# Tuning a minibinder against a universal stress protein

The target is a nucleotide-binding universal stress protein of the UspA family, from Clostridiaceae.

Target sequence: MKKIFLLIDGSEICPKAYEHAKKIAEKFDSQIIIFNAQDLTPPFGWLYNPVILKNEKSNPQKIAKRIVEDEKKSFNGTGIKVTTETALGDPAVTILETVEKKDCDLIIMFTHGMSRSKRFLIGSVTNKMVLHSKIPVLVIR

The site combines a strand near the target's C-terminus, the helix and loop leading into it, and a helix near the N-terminus. The 81-residue binder lays a short strand alongside the target's, with its first and second helices on either side.

Starting binder: SEEEERARVEFMDAQEEFLGDEVHVGFAGLLEALSDEELDALVDILSPEERRIFRRLVRAYRRFMRGEISLEEYVRRVRRR

Co-folded model of the target and the binder:
């Protein structure tokens, strides 16, 4: 387990979940790739028009970069090699493409900020990862 | 395959049902690709009782994926309290 793909959505991550991910990376001397995808599929892609894209706070590329760079700061001082990646598009597609391109060994998904029922598979992205990933997926809430 | 996809969904449902009202760590997808050492590290956050239940689910899932039990037998095992 040398390359961990860490999927985040910008929501607050439980401190216990965050420390668990660090322990895994330290145990196996893994590097971490922090990733965020901004969903541009309908209807979400229909919200981005030229006026909205000129506003930096609503620009999806700027949002994604802010999310991953903020999370990278949480690894400061740990000695873990951490890089960031972002994508715009269909989240499941961009995740699977990036995981393959970067030759990742494990996907860790933080789902704390999603609407929560008693169901583990609460979003189409999580369900697609469970069904279509070619590498192990760990979901942390 | 369709059966493998069904088995993954059944595993996820069993985790939600038996690992308490609030699952802090769930595991999905391709468990057969992990060594025992790797799996133990991934679930270390779980309580001793939760780890015991999780190991029961993993044993059934691995036996199904190895062709040692049928899907029907696997589903019976993972749904058992």
């Amino acid at each position: 387990m040398k390359k961990i793909f860490l999927l985040i959505d910008g929501s607050e991550i439980c401190p216990k979940a965050y420390e668990h991910a660090k322990k895994i990376a330290e145990k196996f001397d893994s590097q971490i790739i922090i990733f965020n995808a901004q969903d541009l599929t309908p209807p979400f892609g229909w919200l981005y028009n030229p006026v909205i894209l000129k506003n930096e706070k609503s620009n999806p590329q700027k949002i994604a970069k802010r999310i991953v760079e903020d999370e990278k700061k949480s690894f400061n001082g740990t000695g873990i090699k951490v890089t960031t990646e972002t994508a715009l598009g269909d989240p499941a597609v961009t995740i699977l493409e990036t995981v393959e391109k970067k030759d990742c060994d494990l996907i860790i998904m933080f789902t704390h900020g999603m609407s929560r029922s008693k169901r583990f598979l609460i979003g189409s992205v999580t369900n697609k990862m469970v069904l279509h990933s070619k590498i192990p997926v760990l979901v942390i809430r | 395959s369709e059966e493998e996809e069904r088995a993954r969904v059944e595993f996820m449902d069993a985790q939600e049902e038996f690992l308490g009202d609030e699952v802090h760590v769930g595991f999905a997808g391709l468990l057969e690709a992990l060594s025992d050492e790797e799996l133990d590290a991934l679930v270390d956050i779980l309580s001793p009782e939760e780890r015991r239940i999780f190991r029961r689910l993993v044993r059934a899932y691995r036996r199904f994926m190895r062709g040692e039990i049928s899907l029907e037998e696997y589903v019976r095992r993972v749904r058992r309290r």

All structures and binding outcomes here come from computation, and none has been measured. Each variant is built on the baseline, the best design up to that point, and compared with it. Mutations are always in the binder.

## 1. L30→G

L30, in the loop after the binder's strand, rests on target K134 and I135. With glycine there, predicted binding is stronger, and this becomes the baseline. G30 only brushes the target, but binder R8 now packs on target V130 and L131 and hydrogen-bonds to the S133 backbone. Removing an awkwardly placed leucine may let the first helix settle closer.

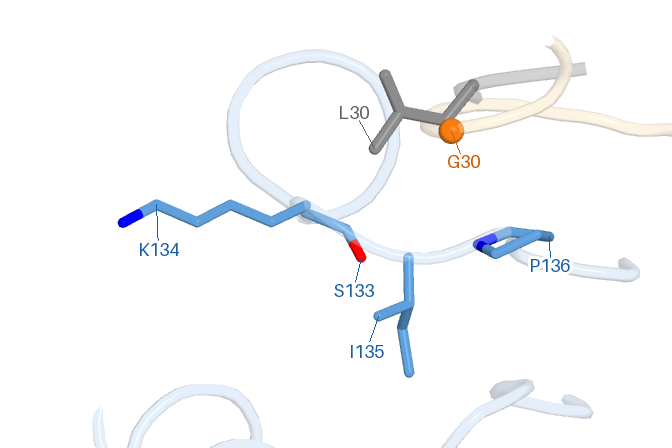
L30→G beside target S133 to P136, with the old side chain gray, the new one orange and target residues blue. Throughout, dashed lines are the polar contacts of just the one model drawn; the text follows the consensus of the predictions, so the two can differ.

## 2. A41→V

A41, on the second helix, lies against target K27 and F28. Predicted binding is essentially unchanged, so the baseline stays. Valine meets the same residues, suggesting that the extra carbon fits but adds little.

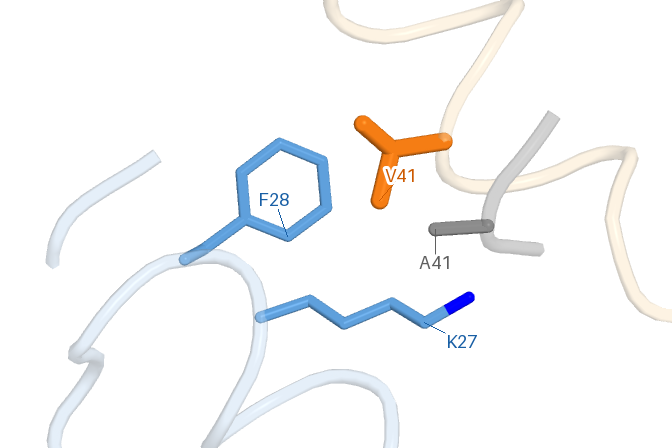
A41→V with target K27 and F28.

## 3. V9→T, D13→N, G30→H

On the first helix, V9 grazes target R119 and L131, and D13 forms a salt bridge with R119. G30 skims the target's loop. The mutations make no clear difference to predicted binding and are dropped. Neutral N13 loses the bridge and binder R8 loses packing, while H30 leans on target K134. Evidently position 30 can hold more than glycine.

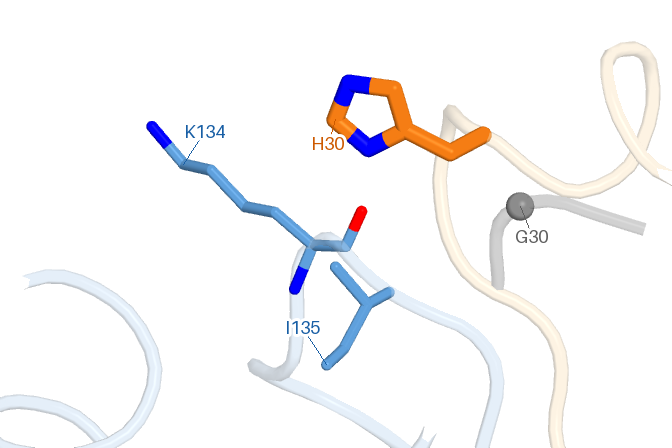
G30→H near target K134 and I135, with the old binder overlaid on the new pose.

## 4. E5→R, R8→L, F27→T

Binder E5 packs on target L131, R8 packs and hydrogen-bonds along target V130, L131 and S133, and the strand's F27 covers target L138. Predicted binding is far weaker, and the variant is discarded. No reliable pose emerges, so there are no new contacts to read. Leucine cannot supply arginine's side-chain hydrogen bonds, but any of the mutations could be responsible.

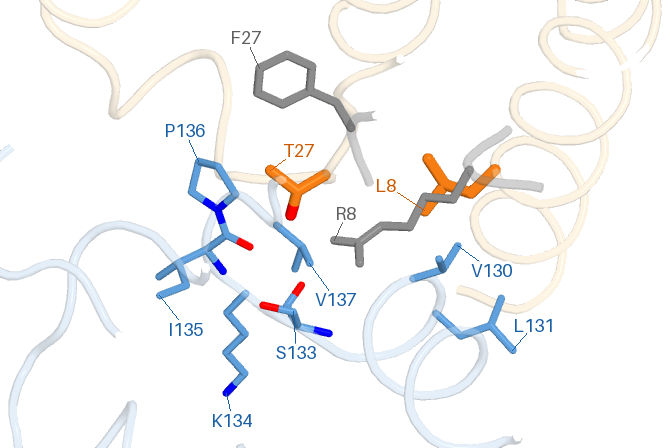
R8→L and F27→T overlaid on the earlier pose, near target V130, L131 and S133 to V137.

## 5. G26→A, I45→S, S47→T

G26 pairs through its backbone with target V139. Beyond the second helix, I45 touches target K16 and H20, while S47 has no lasting partner. The baseline stands, since predicted binding hardly moves. A26 packs on V139 and S45 only grazes H20, so a small gain may offset a small loss.

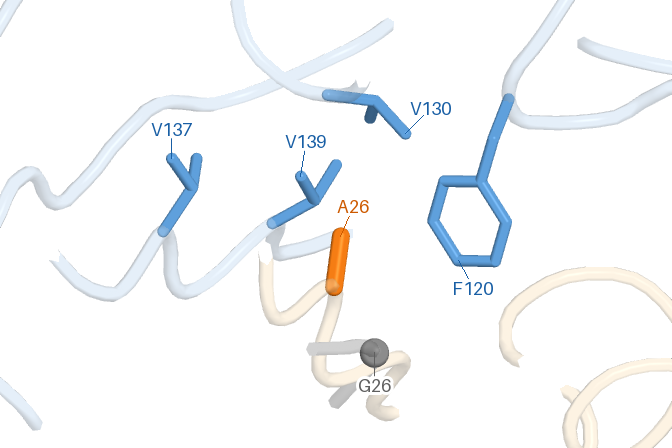
G26→A among target F120, V130, V137 and V139.

## 6. V25→L

V25, in the binder's strand, sits against target L138. The mutation is expected neither to help nor to hurt and is set aside. Leucine keeps that contact, so either aliphatic side chain seems adequate.

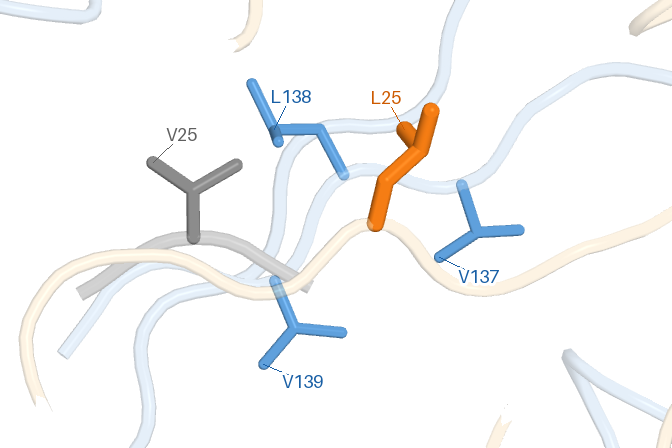
V25→L near target V137, L138 and V139, with the old binder overlaid on the new pose.

## 7. R8→F, E37→A, D44→E

R8 hydrogen-bonds to the target backbone at V130, L131 and S133. E37 touches target F28, and D44 forms a salt bridge with target K23. Together the mutations are expected to hurt, and they are not kept. F8 retains only packing on V130, A37 loses contact, and E44 switches to target K27. The missing hydrogen bonds are a plausible cause, since arginine suits the exposed carbonyls at a helix end.

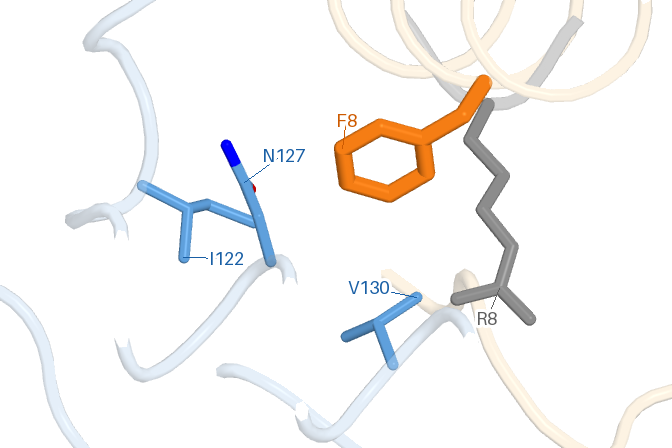
R8→F near target I122, N127 and V130, with the old binder overlaid on the new pose.

## 8. M12→W, G26→Y, A41→V

M12, on the first helix, touches target V130. G26 pairs with target V139, and A41 meets target K27 and F28. Predicted binding comes out stronger, and all three mutations enter the baseline.

W12 spans target V130 and V139, while Y26 preserves the strand pairing. The binder's loop also engages: G30 forms backbone hydrogen bonds with target S133 and I135, and L31 packs on target P136. Since A41→V was neutral alone, the gain probably involves position 12, position 26 or both. A broad indole is a reasonable cover for this hydrophobic surface.

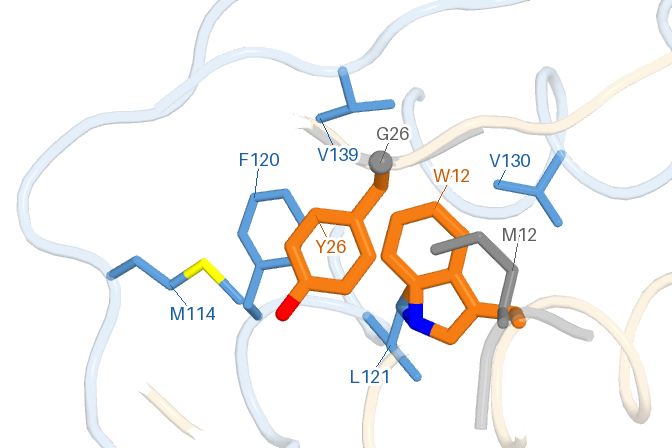
G26→Y and M12→W among target M114, F120, L121, V130 and V139.

## 9. L34→F, V41→I, I45→L

The loop's L34 rests on target P136, V41 on target K27 and F28, and I45 on target H20 and I24. This variant has weaker predicted binding and goes no further. F34 additionally reaches target M1, I41 keeps its partners, and L45 trades I24 for K16. However, binder G30 and L31 lose their hold on the target, so the added bulk may displace the loop.

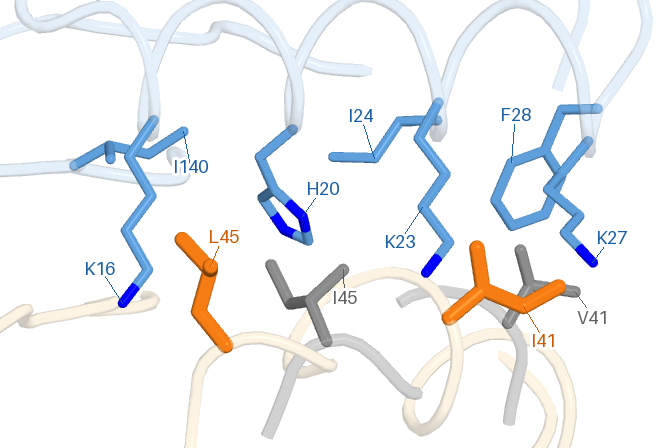
V41→I and I45→L with target H20, I24, K27, F28 and nearby residues.

## 10. E22→A, L42→I, D44→T

E22, in the loop before the strand, grazes target R141. L42 packs on target I24 and F28, and D44 now pairs with target K27. The set is expected to hurt, leaving the baseline as it is. I42 exchanges I24 for L138, T44 cannot make the salt bridge, and the G30 and L31 contacts disappear again. Altered packing or the lost charge could be behind this.

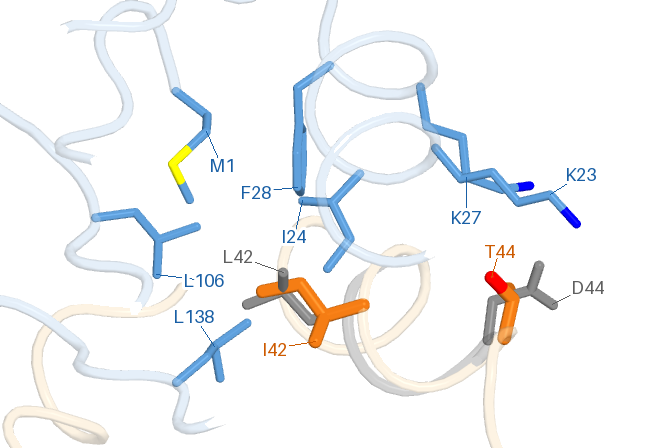
L42→I and D44→T with target I24, K27, F28, L138 and nearby residues.

## 11. F27→L, A33→L, I45→P

F27 covers target L138, A33 just reaches target K134 and P136, and I45 lies on target H20 and I24. These mutations are expected to help, and they form the new baseline.

L27 keeps L138, L33 packs on target I135 and P136, and P45 stays on H20. Binder V41 gains target I24, while L42 gains target L106 and a backbone hydrogen bond to H20. Better hydrophobic coverage and a reseated second helix are both plausible reasons, though no single mutation can be credited.

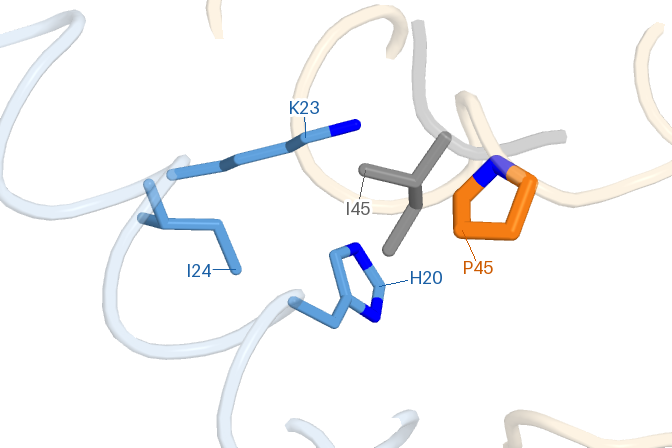
I45→P beside target H20, K23 and I24.

## 12. V23→A, E38→P, L42→F

V23 lightly touches target R141. On the second helix, E38 packs on target M1 and F28, and L42 on target I24 and L106. Predicted binding weakens, so the baseline is retained. The contacts do not show why: they persist, and F42 even adds target L138. Proline may strain the helix, or the phenyl ring may fit poorly.

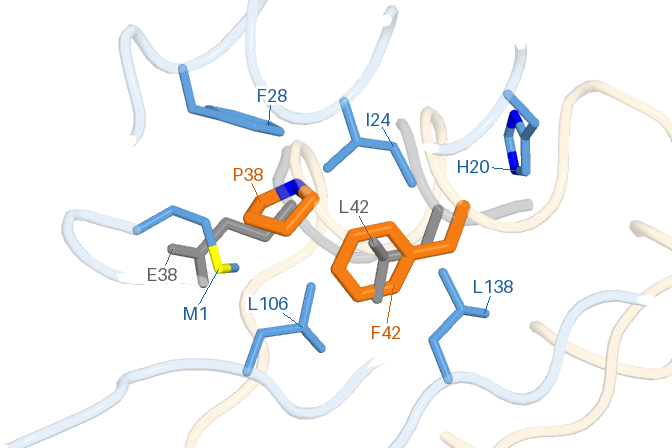
L42→F and E38→P among target M1, H20, I24, F28, L106 and L138.

## 13. E22→M

E22 makes only glancing contact with target R141. Methionine leaves predicted binding about level and is not adopted. It grazes R141 too, suggesting that the negative charge contributes little.

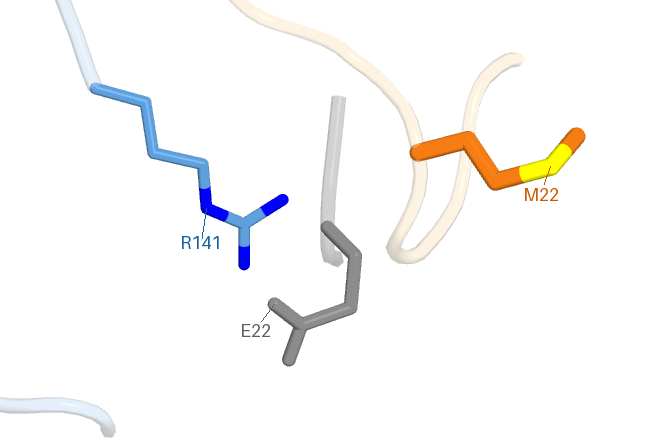
E22→M near target R141, with the old binder overlaid on the new pose.

## 14. Y26→A

Y26 pairs with the target's V139 backbone and packs on R141. With alanine, predicted binding is weaker, and tyrosine stays. The pose shifts: A26 pairs with target V137, and binder E22 replaces H24 as the backbone partner of R141. This slip in strand register may account for the loss.

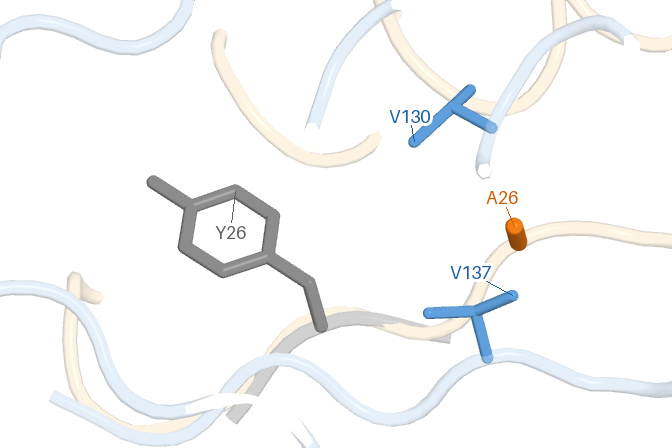
Y26→A near target V130 and V137, with the old binder overlaid on the new pose.

## 15. R8→T, E22→V, E38→L

R8 packs on target V130 and L131 and hydrogen-bonds to the V130 and S133 backbone. E22 brushes target R141, and E38 meets target M1 and F28. This combination is expected to hurt badly and is discarded. T8 keeps only packing on V130, V22 loses contact, and L38 loses F28. Binder W12 and L27 also lose packing. Threonine is probably too short to replace arginine, although the other mutations may contribute.

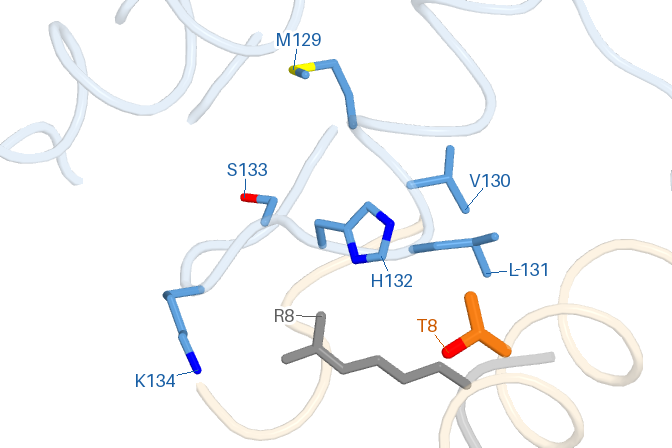
R8→T beside target M129 to K134.

## 16. E5→V, V23→D, G29→W

E5 packs on target L131, and V23 grazes target R141. G29, just after the strand, lies close to target M129, V130, S133, I135 and V137. Predicted binding is much weaker, and nothing carries forward. W29 packs on V130 and pairs with the V137 backbone, but binder G30 loses its hydrogen bonds, and both V5 and R8 loosen from L131. Tryptophan may wedge open a tight junction.

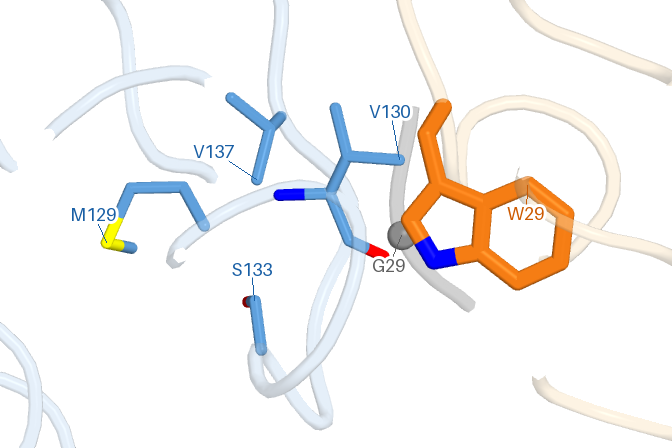
G29→W near target M129, V130, S133 and V137, with the old binder overlaid on the new pose.

## 17. R8→Q, L33→P, P45→F

R8 binds the target backbone at V130 and S133, L33 covers target I135 and P136, and P45 rests on target H20. The result is far weaker predicted binding, so the baseline holds. Q8 still packs on V130 and L131 but lacks the hydrogen bonds. P33 only skims target K134, while F45 keeps H20. The losses at positions 8 and 33 are the likeliest causes.

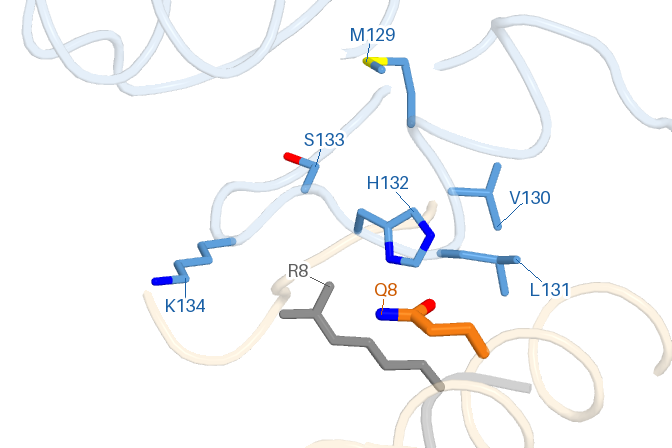
R8→Q beside target M129 to K134.

## 18. Y26→S

Y26 packs on target R141 while pairing with V139. Predicted binding stays much the same with serine, and the baseline keeps tyrosine. S26 preserves the V139 pairing and hydrogen-bonds to target R116. Read alongside Y26→A, this suggests that holding the register matters more than having a ring.

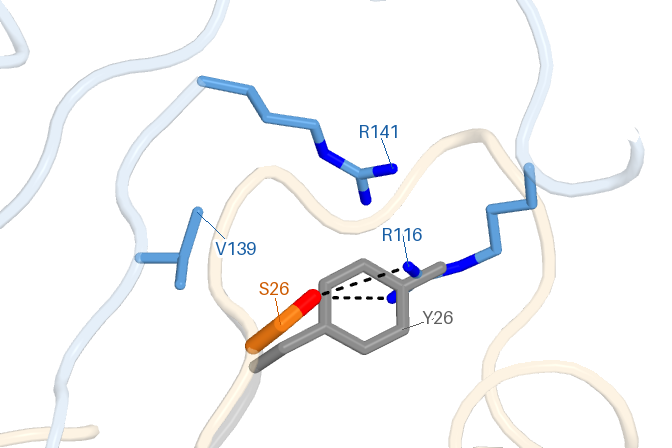
Y26→S with target R116, V139 and R141.

## 19. D21→T, V23→N, L27→A

D21 makes a backbone hydrogen bond to target R141, V23 grazes the same residue, and L27 packs on target L138. The mutations are expected to hurt and are left out. T21 loses contact, N23 remains marginal, and A27 no longer covers L138. Binder L31 and L33 also come off target P136, so the strand may be less well seated at both ends.

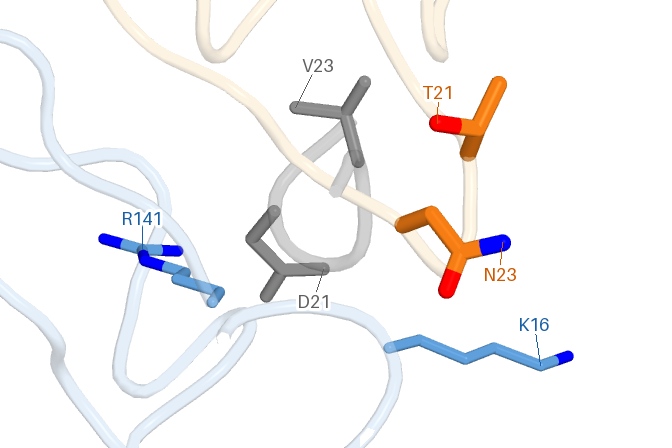
D21→T and V23→N near target K16 and R141, with the old binder overlaid on the new pose.

## What this target wants

The best design is variant 11, carrying M12→W, G26→Y, F27→L, L30→G, A33→L, A41→V and I45→P. Its predicted binding is far stronger than the starting design's, and its interface is modelled with confidence.

Final binder: SEEEERARVEFWDAQEEFLGDEVHVYLAGGLELLSDEELDVLVDPLSPEERRIFRRLVRAYRRFMRGEISLEEYVRRVRRR

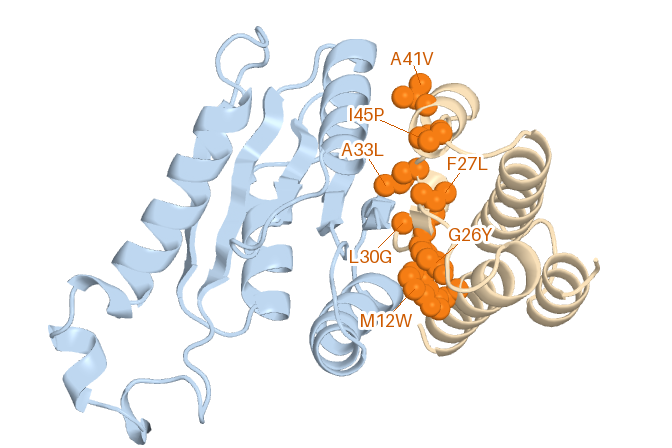
The final complex, with the target pale blue, the binder pale orange and mutated side chains as orange spheres.

The predictions favor a binder strand held in register, with H24, Y26 and A28 pairing with target R141, V139 and V137. Positions 25 and 27 suit hydrophobic side chains over target L138, while 26 accepts tyrosine or serine. In the following loop, the favored arrangement has glycines at 29 and 30 close to the target backbone, and leucines at 31, 33 and 34 around target P136.

On the first helix, the predictions favor arginine at 8 for the backbone of target V130 and S133, with W12 covering target T126 and V130. Every variant lacking R8 has weaker predicted binding, although each carries other mutations too. At the second helix, medium-sized nonpolar residues, V41 and L42, suit the target patch of I24, K27, F28 and L106, with P45 against H20.

The models argue against alanine at 26 in the final setting. More tentatively, since these changes come in groups, they disfavor bulk at 29, a very small residue at 27, and proline at 33 or 38. Extra contacts alone are a poor guide, especially when they come at the expense of backbone hydrogen bonds.